The target is a BadM/Rrf2 family transcriptional regulator from Sphingomonadales, or possibly one domain of it.

Target sequence: MRLSNLTDYAVVVLRQVVHHGAGAKCLTTLTMAEKTGLPLPTVQKLMGRLAAAHLLTSLRGMGGGFTLARPAEEITLADVVEAIEGPIAMSSCDNKESLCKFSAECGMRPRWPEVNRTVKNALESISLKSLAGAS

Starting minibinder: DRDRERREERELREILKELVEVLGFLLRLFTRFMDKDDSRRELRRLRRWYDSIYRKFSSHGDYLDPEEAREILRELLELFDRLFDVFLRNQ

Co-folded model of the target and the binder:
């Protein structure tokens, strides 16, 4: 899995939407570019991808712009990564592996599904609300 | 045999690479968004530790001694835990 700077910027953009949305107003791509300092074409690409991934809702007609598609506490860092980088490759195994289990079984070799599940669980545990520092 | 050993070494290197990518990403995000003085101080310590691990991982090219690879894995997983502790305390 590659985690590009575009994913970093996606989190920046989503944090700004959380901060702005307290007033129920839509946030346009132009205003987002002004607030983040990111180039307008970059913001247009990010907000389009985030809307296609159902993390933002695009509003048409009067007002225009974007709002969160779901509450910030329901959007995870895993959702953001998958929206930008594509699906995190995971096995179907649901059993959680402890980090100590990898070290405790020193003669055993870790398997890709176990590491992938650990990574996915970590990313799923971090909500957009937490990253935005709501209050 | 040697073919199995080579596959297992490649698999371990891929695991280490994945953990390195995720930890680098989380460190970048937490450093950008966490502004409490204690959190920033601890994040700087964790970033220095990450850089040390990254240098060890990067210096070996395609070959990594299995014992050293397991040591790097243990360090990465411990860093993962410590980074999450910082995140949880910043809540």
């Amino acid at each position: 899995m590659r985690l590009s700077n575009l994913t970093d910027y996606a989190v920046v953009v989503l944090r700004q939407v959380v901060h702005h949305g307290a007033g129920a107003k839509c946030l346009t791509t132009l205003t987002m570019a002004e607030k983040t300092g990111l180039p307008l074409p970059t913001v247009q690409k990010l907000m389009g991808r985030l809307a296609a991934a159902h993390l933002l809702t695009s509003l048409r007609g009067m007002g225009g712009g974007f709002t969160l598609a779901r509450p910030a506490e329901e959007i995870t860092l895993a959702d953001v990564v998958e929206a930008i980088e594509g699906p995190i490759a995971m096995s179907s195994c649901d059993n959680k592996e402890s980090l100590c289990k990898f070290s405790a079984e020193c003669g055993m070799r870790p398997r890709w599904p176990e590491v992938n599940r650990t990574v996915k669980n970590a990313l799923e545990s971090i909500s957009l609300k937490s990253l935005a520092g709501a209050s | 045999d040697r073919d199995r050993e080579r596959r297992e070494e490649r698999e371990l290197r891929e695991i280490l690479k994945e953990l390195v990518e995720v930890l680098g990403f989380l460190l970048r995000l937490f450093t950008r968004f966490m502004d409490k003085d204690d959190s920033r101080r601890e994040l700087r310590r964790l970033r220095r530790w990450y850089d040390s691990i990254y240098r060890k991982f990067s210096s070996h090219g395609d070959y990594l001694d299995p014992e050293e690879a397991r040591e790097i894995l243990r360090e990465l997983l411990e860093l993962f835990d410590r980074l999450f502790d910082v995140f949880l305390r910043n809540q």

Nothing here was measured experimentally: all structures and binding effects are computational predictions.

What does F30→Y/F33→L do to the starting binder, the first template for swaps?

Result: Predicted affinity falls sharply, and the template stays. Y30 keeps the phenylalanine's contact with target I126, but brings a hydroxyl to a nonpolar neighbour. L33 gives up target V11 and V12, keeping R15 and reaching L131. The binder shifts, and its R28 loses a hydrogen bond to the backbone of target L3. Either swap could be responsible.

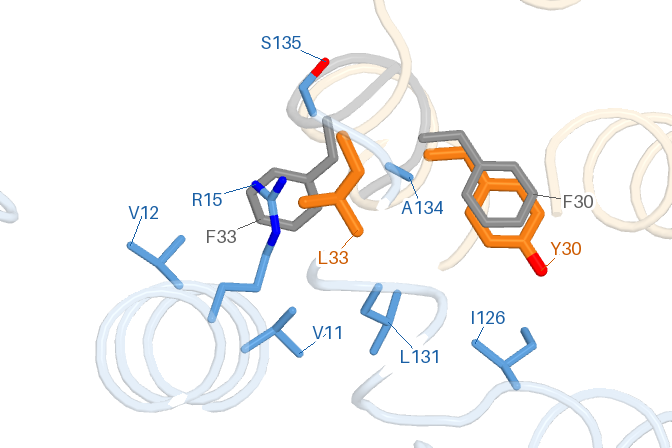
F30→Y/F33→L near target V11, V12, R15, I126 and L131, with old side chains gray, new ones orange and target residues blue. Dashes in these pictures mark polar contacts in a single prediction; the description keeps to bonds found in a majority of the models.

How does L88→N, in the binder's third helix, fare?

Result: Computed binding goes up, and this variant becomes the template. Neither leucine nor asparagine makes a lasting contact with the target here, so the contacts leave the gain unexplained.

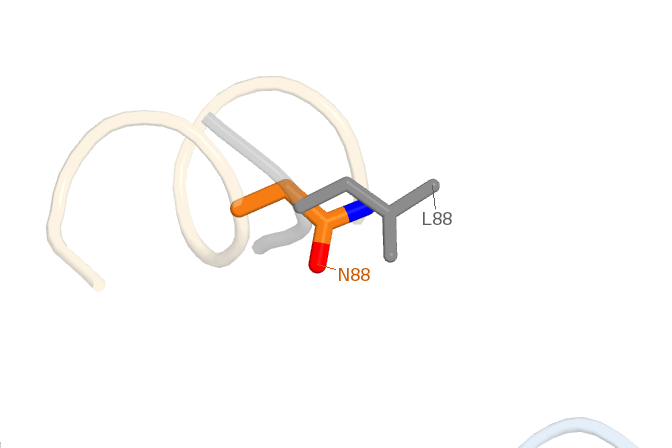
L88→N, with no target residue near enough to draw.

What follows from E18→M in the binder's first helix?

Result: The swap is predicted to be neutral and is not kept. Glutamate hydrogen-bonds to the backbone of target M1 and lies against M1, M90 and W112. Methionine cannot make that bond and touches M1, W112 and V119. Nonpolar contact may make up for the lost polar one.

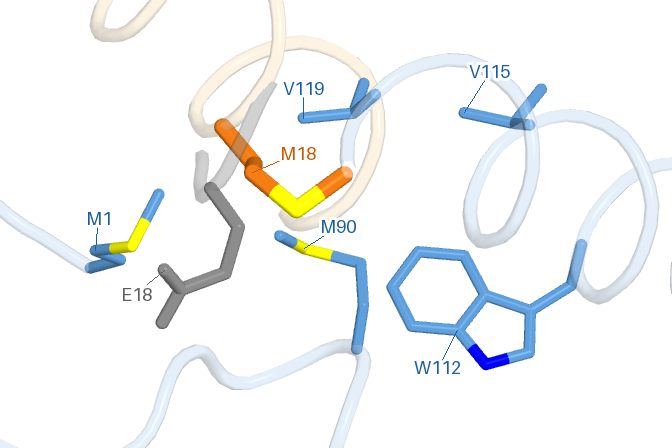
E18→M among target M1, M90, W112 and V119.

What about E21→Y, a turn further along that helix?

Result: This variant comes out far behind in the prediction. Glutamate only grazes the target's first residues, M1, R2 and L3. Tyrosine settles against L3, but the pose moves and binder R28 loses its bond to the L3 backbone. The ring may disturb the fit around the target's N-terminus.

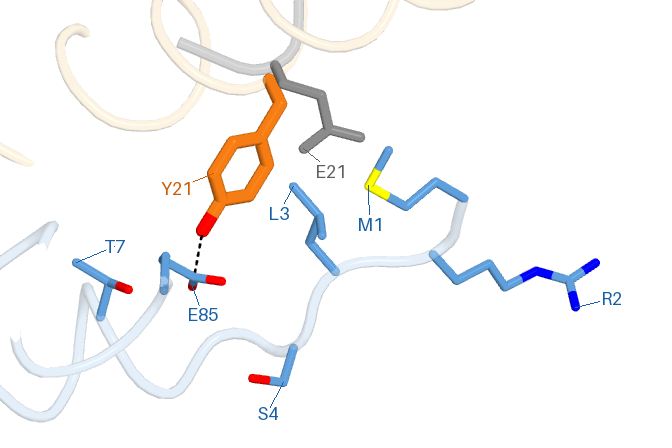
E21→Y beside target M1, R2 and L3.

And E21→S/M34→V?

Result: The pair is predicted to weaken binding greatly. Serine hydrogen-bonds to the backbone of target L3, while binder R28 again loses its own bond there. In a binder loop, V34 drops methionine's faint contact with target A134 and S135. The effects cannot be separated, though a loss with both a small and a large replacement suggests that glutamate suits position 21.

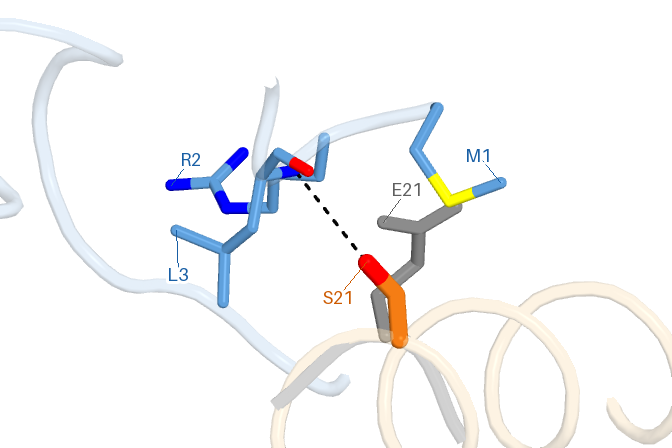
E21→S beside target M1, R2 and L3.

What happens with E11→M/F33→L, both in the first helix?

Result: Predicted affinity holds about level, so the template stays. Binder M11 reaches target S92 and L99, where glutamate had no steady partner. L33 retains target R15 but again loses V11 and V12. A gain may offset a loss, or both swaps may matter little. Since F33→L can be tolerated, suspicion in the first variant leans toward F30→Y.

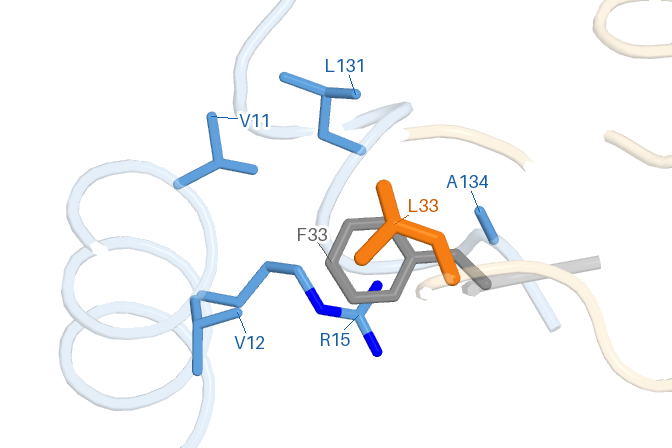
F33→L near target V11, V12 and R15.

How does the binder respond to R32→W?

Result: Computed binding goes down. Both side chains rest against target V12, so the indole finds no new partner, and binder R28 loses its bond to the L3 backbone. A flexible, positive side chain may sit better than a rigid ring this close to the acidic target D8.

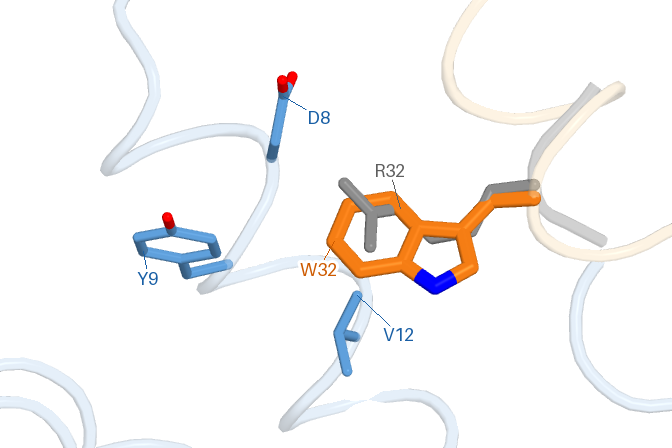
R32→W near target D8, Y9 and V12.

What comes of E18→D/F84→I, which shrinks a side chain on each contacting helix?

Result: The pair is predicted to be beneficial and joins L88→N in the template. Aspartate keeps the hydrogen bond to the backbone of target M1 while letting go of M90 and W112. Isoleucine keeps target A122 but leaves I126. Elsewhere, binder E21, V22 and F87 gain contact with target L3, M1 and L131, respectively. The smaller side chains may let the helices seat better, but neither swap can be credited alone.

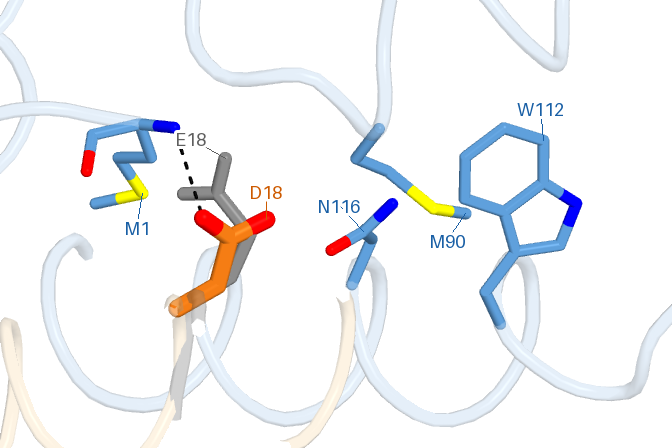
E18→D near target M1, M90, W112 and N116.

Where does K17→L leave the binder?

Result: Computed binding scarcely moves, and lysine stays. Neither residue engages the target steadily from this spot on the first helix, so the added hydrophobic surface appears to go unused. New contacts elsewhere, such as binder L12 with target M108 and W112, bring no net gain.

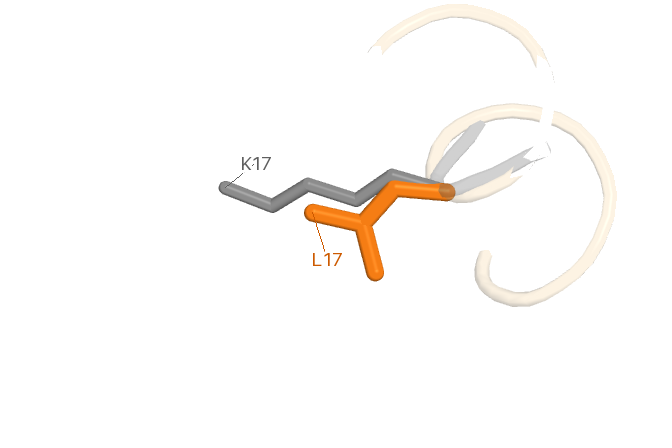
K17→L, with the old binder overlaid on the new pose and no target residue close enough to draw.

What is the effect of R28→Q in the first helix?

Result: Predicted affinity falls. Arginine forms a salt bridge with target D8 and a hydrogen bond to the L3 backbone. Glutamine hydrogen-bonds to target N5 and D8 instead, and binder R32 takes up a salt bridge with D8. These substitutes apparently fall short of a long, charged side chain that holds D8 and the backbone together.

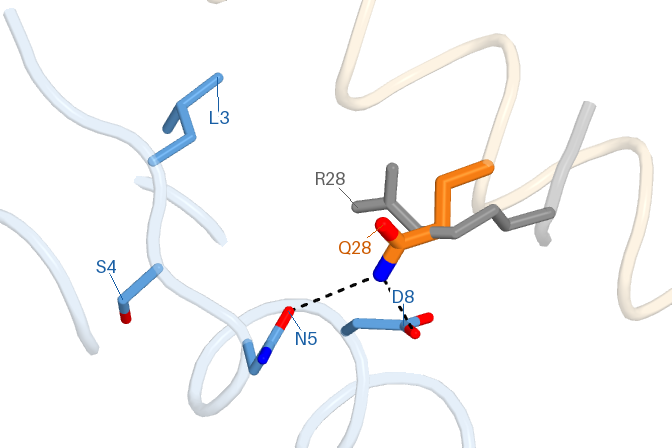
R28→Q among target L3, N5 and D8.

How does F30→W compare with the template?

Result: The two are about even in the prediction, and phenylalanine is retained. Tryptophan keeps target I126 and extends to L131, so there seems to be room for a larger ring. If tyrosine contributed to the earlier loss, its hydroxyl is a likelier cause than its size.

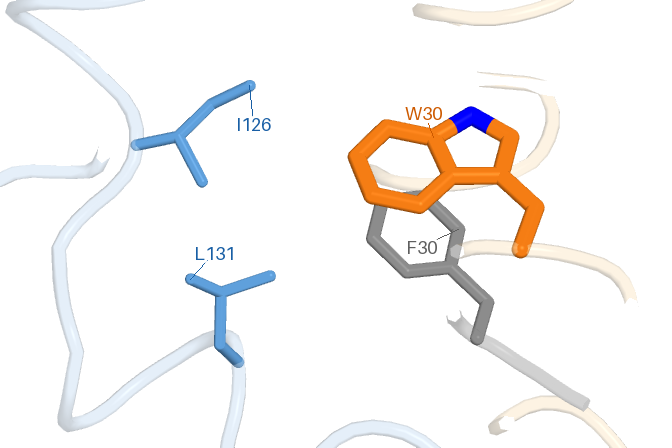
F30→W beside target I126 and L131.

What does D18→Y/D35→L bring?

Result: The combination is predicted to be neutral and is set aside. Tyrosine trades the bond to the target's M1 backbone for one to N116, and lies against M1, W112, V115 and V119. Meanwhile, binder loop residue 35 loses its contact and backbone hydrogen bond with target S135, and binder E21 slips off target R2 and L3. Gains and losses may cancel.

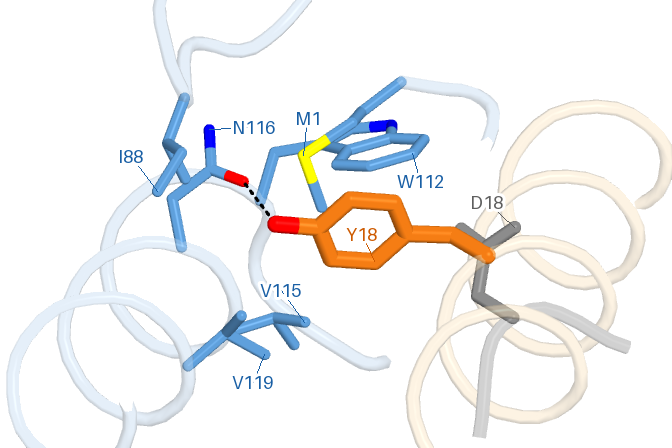
D18→Y among target M1, W112, V115, N116 and V119.

What happens when the neighbouring swaps R28→Y/L29→M are made together?

Result: Computed binding drops steeply. Tyrosine rests against target D8 without arginine's salt bridge or its bond to the L3 backbone. Methionine keeps target V11 but loses leucine's contact with target L77. Binder E21 also detaches from target R2 and L3. Given the glutamine result, losing arginine is a plausible cause, though both swaps could contribute.

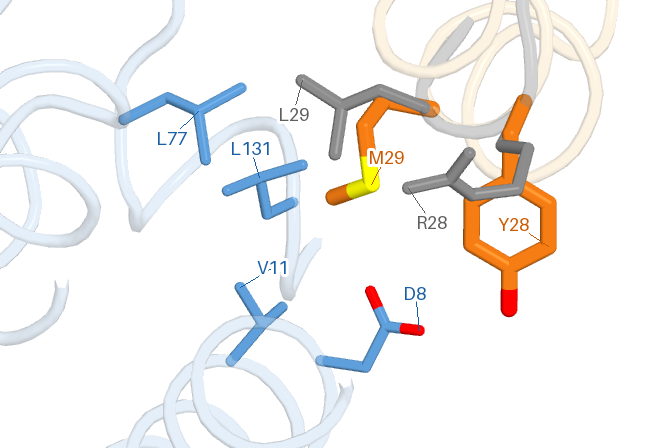
R28→Y/L29→M near target D8, V11 and L77, with the old binder overlaid on the new pose.

What about D18→M?

Result: Predicted affinity is essentially unchanged, so aspartate stays. Methionine exchanges the backbone hydrogen bond at target M1 for nonpolar contact with M1, M90 and V119. It has now matched both glutamate and aspartate, which suggests a permissive position and hints, without proof, that F84→I mattered in the earlier gain.

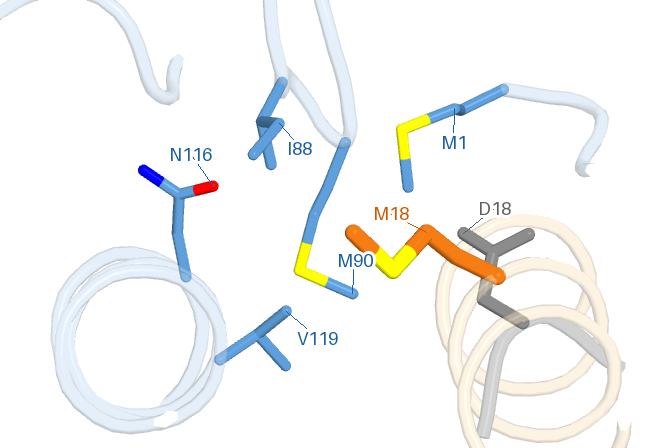
D18→M near target M1, M90 and V119.

How does I15→R, in the first helix, turn out?

Result: The variant comes out level in the prediction and is not carried forward. Arginine preserves isoleucine's contact with target W112 and also reaches S91 and C93. Its long aliphatic stem can probably stand in for isoleucine, while its charge gains no salt bridge.

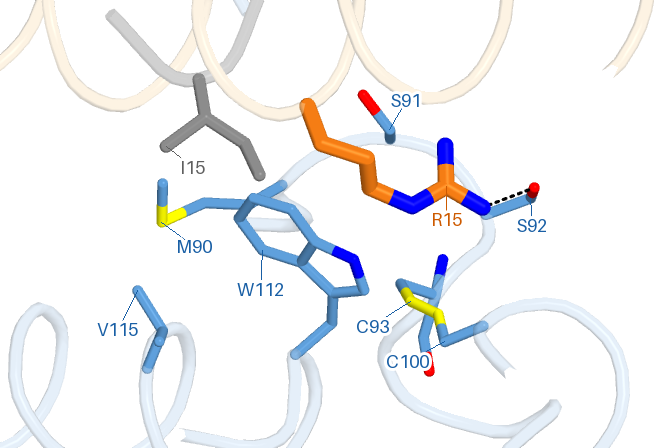
I15→R near target S91, C93 and W112.

What does the swap R28→F do?

Result: It is predicted to be strongly deleterious. Phenylalanine touches target D8 but can neither pair with its charge nor hydrogen-bond to the L3 backbone as arginine does. Binder E21 loses its hold on target R2 and L3 as well. A nonpolar ring seems a poor match for this polar site.

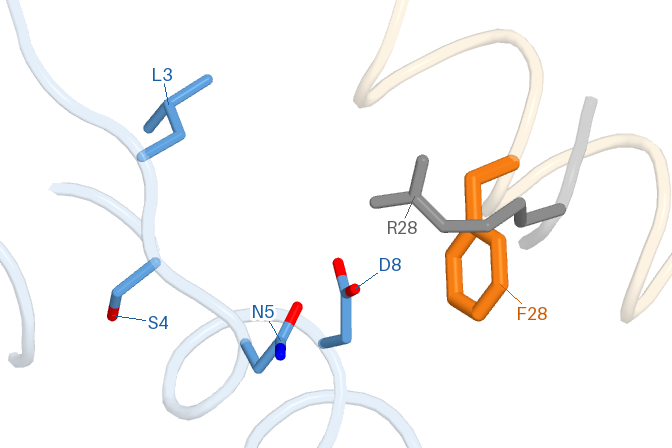
R28→F near target L3, N5 and D8.

And R28→Y on its own?

Result: Predicted affinity again falls a long way. Tyrosine does hydrogen-bond to target D8, but the salt bridge and backbone bond are gone, and binder E21 and V22 lose contact with target L3. This swap therefore suffices for a large loss without L29→M. Both rings fare worse than glutamine, suggesting that rigid bulk adds to the cost of removing the charge.

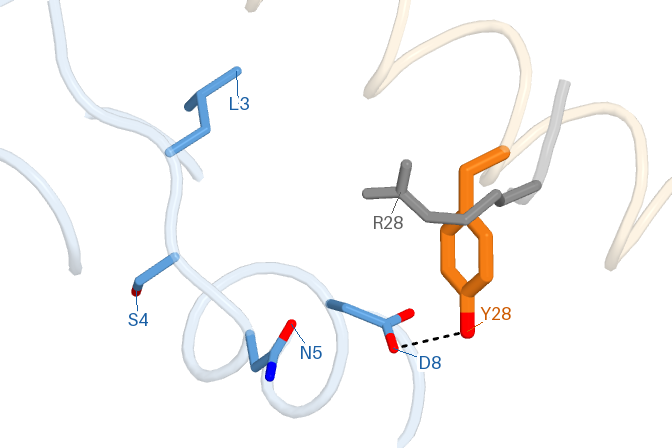
R28→Y near target L3, N5 and D8.

What follows from E8→L, near the start of the first helix?

Result: The swap is predicted to strengthen binding and enters the template. Glutamate has no steady partner, whereas leucine nestles against target L99 and F102, a nonpolar patch that plausibly suits it better. Binder L12 and L16 also gain contact with target W112, and binder D18 hydrogen-bonds to target N116. Some contacts are lost, including binder L19 with target V115.

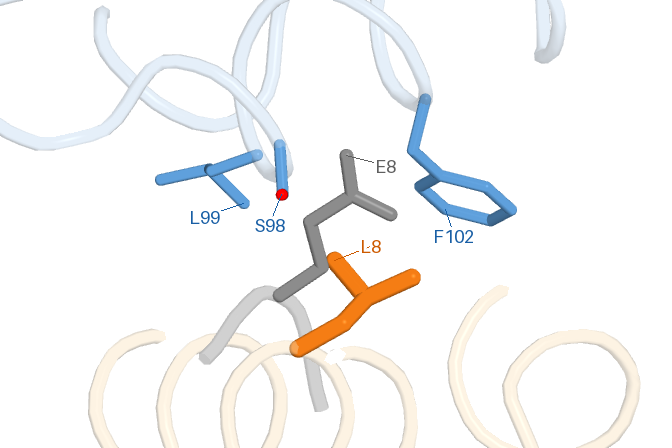
E8→L beside target S98, L99 and F102, with the old binder overlaid on the new pose.

The best design overall carries E8→L/E18→D/F84→I/L88→N. It comes out far ahead of the start in the prediction, and its interface is modelled with confidence.

Final minibinder: DRDRERRLERELREILKDLVEVLGFLLRLFTRFMDKDDSRRELRRLRRWYDSIYRKFSSHGDYLDPEEAREILRELLELFDRLIDVFNRNQ

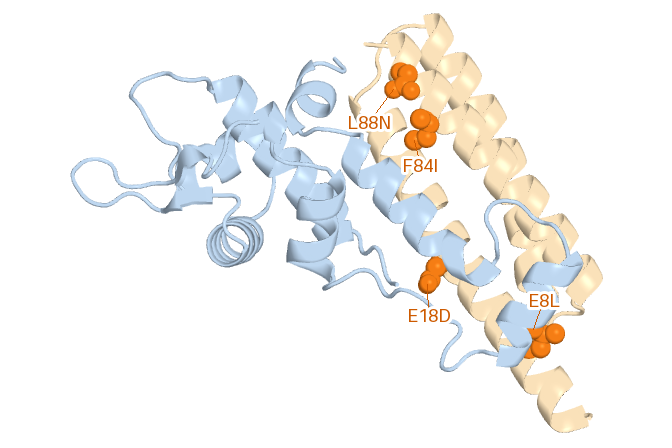
The final complex, with the target pale blue, the binder pale orange and side chains that differ from the start as orange spheres.

What, then, does this target want from a binder?

The predictions favor a long, largely hydrophobic helix face with a polar anchor. That anchor is binder R28, which pairs with target D8 and bonds to the L3 backbone. Every replacement tried lowers predicted affinity, aromatic ones most of all. Nearby, binder E21, which also bonds to that backbone in the final model, and R32, over target V12, are best left as they are.

Toward the start of the helix, the predictions favor leucine at binder position 8 against target L99 and F102, with binder L12, I15 and L16 covering target W112. Further along, binder V22, F25, L29 and F33 supply nonpolar contact with target L3, V11, V12, L77, V81 and V119, though V22 and F25 were never varied. From the third helix, binder L73 meets target W112 and V115, F80 meets A122, and F87 meets I126 and L131.

Binder positions 15, 17 and 18 tolerate quite different chemistry. N88 is favored for reasons the contacts do not reveal, and D18 and I84 are supported only as a pair. The predictions argue against aromatic rings at binder positions 21, 28 and 32, and less certainly against tyrosine at 30. They also caution against swaps that pull R28 off the target's backbone, even when new contacts appear elsewhere.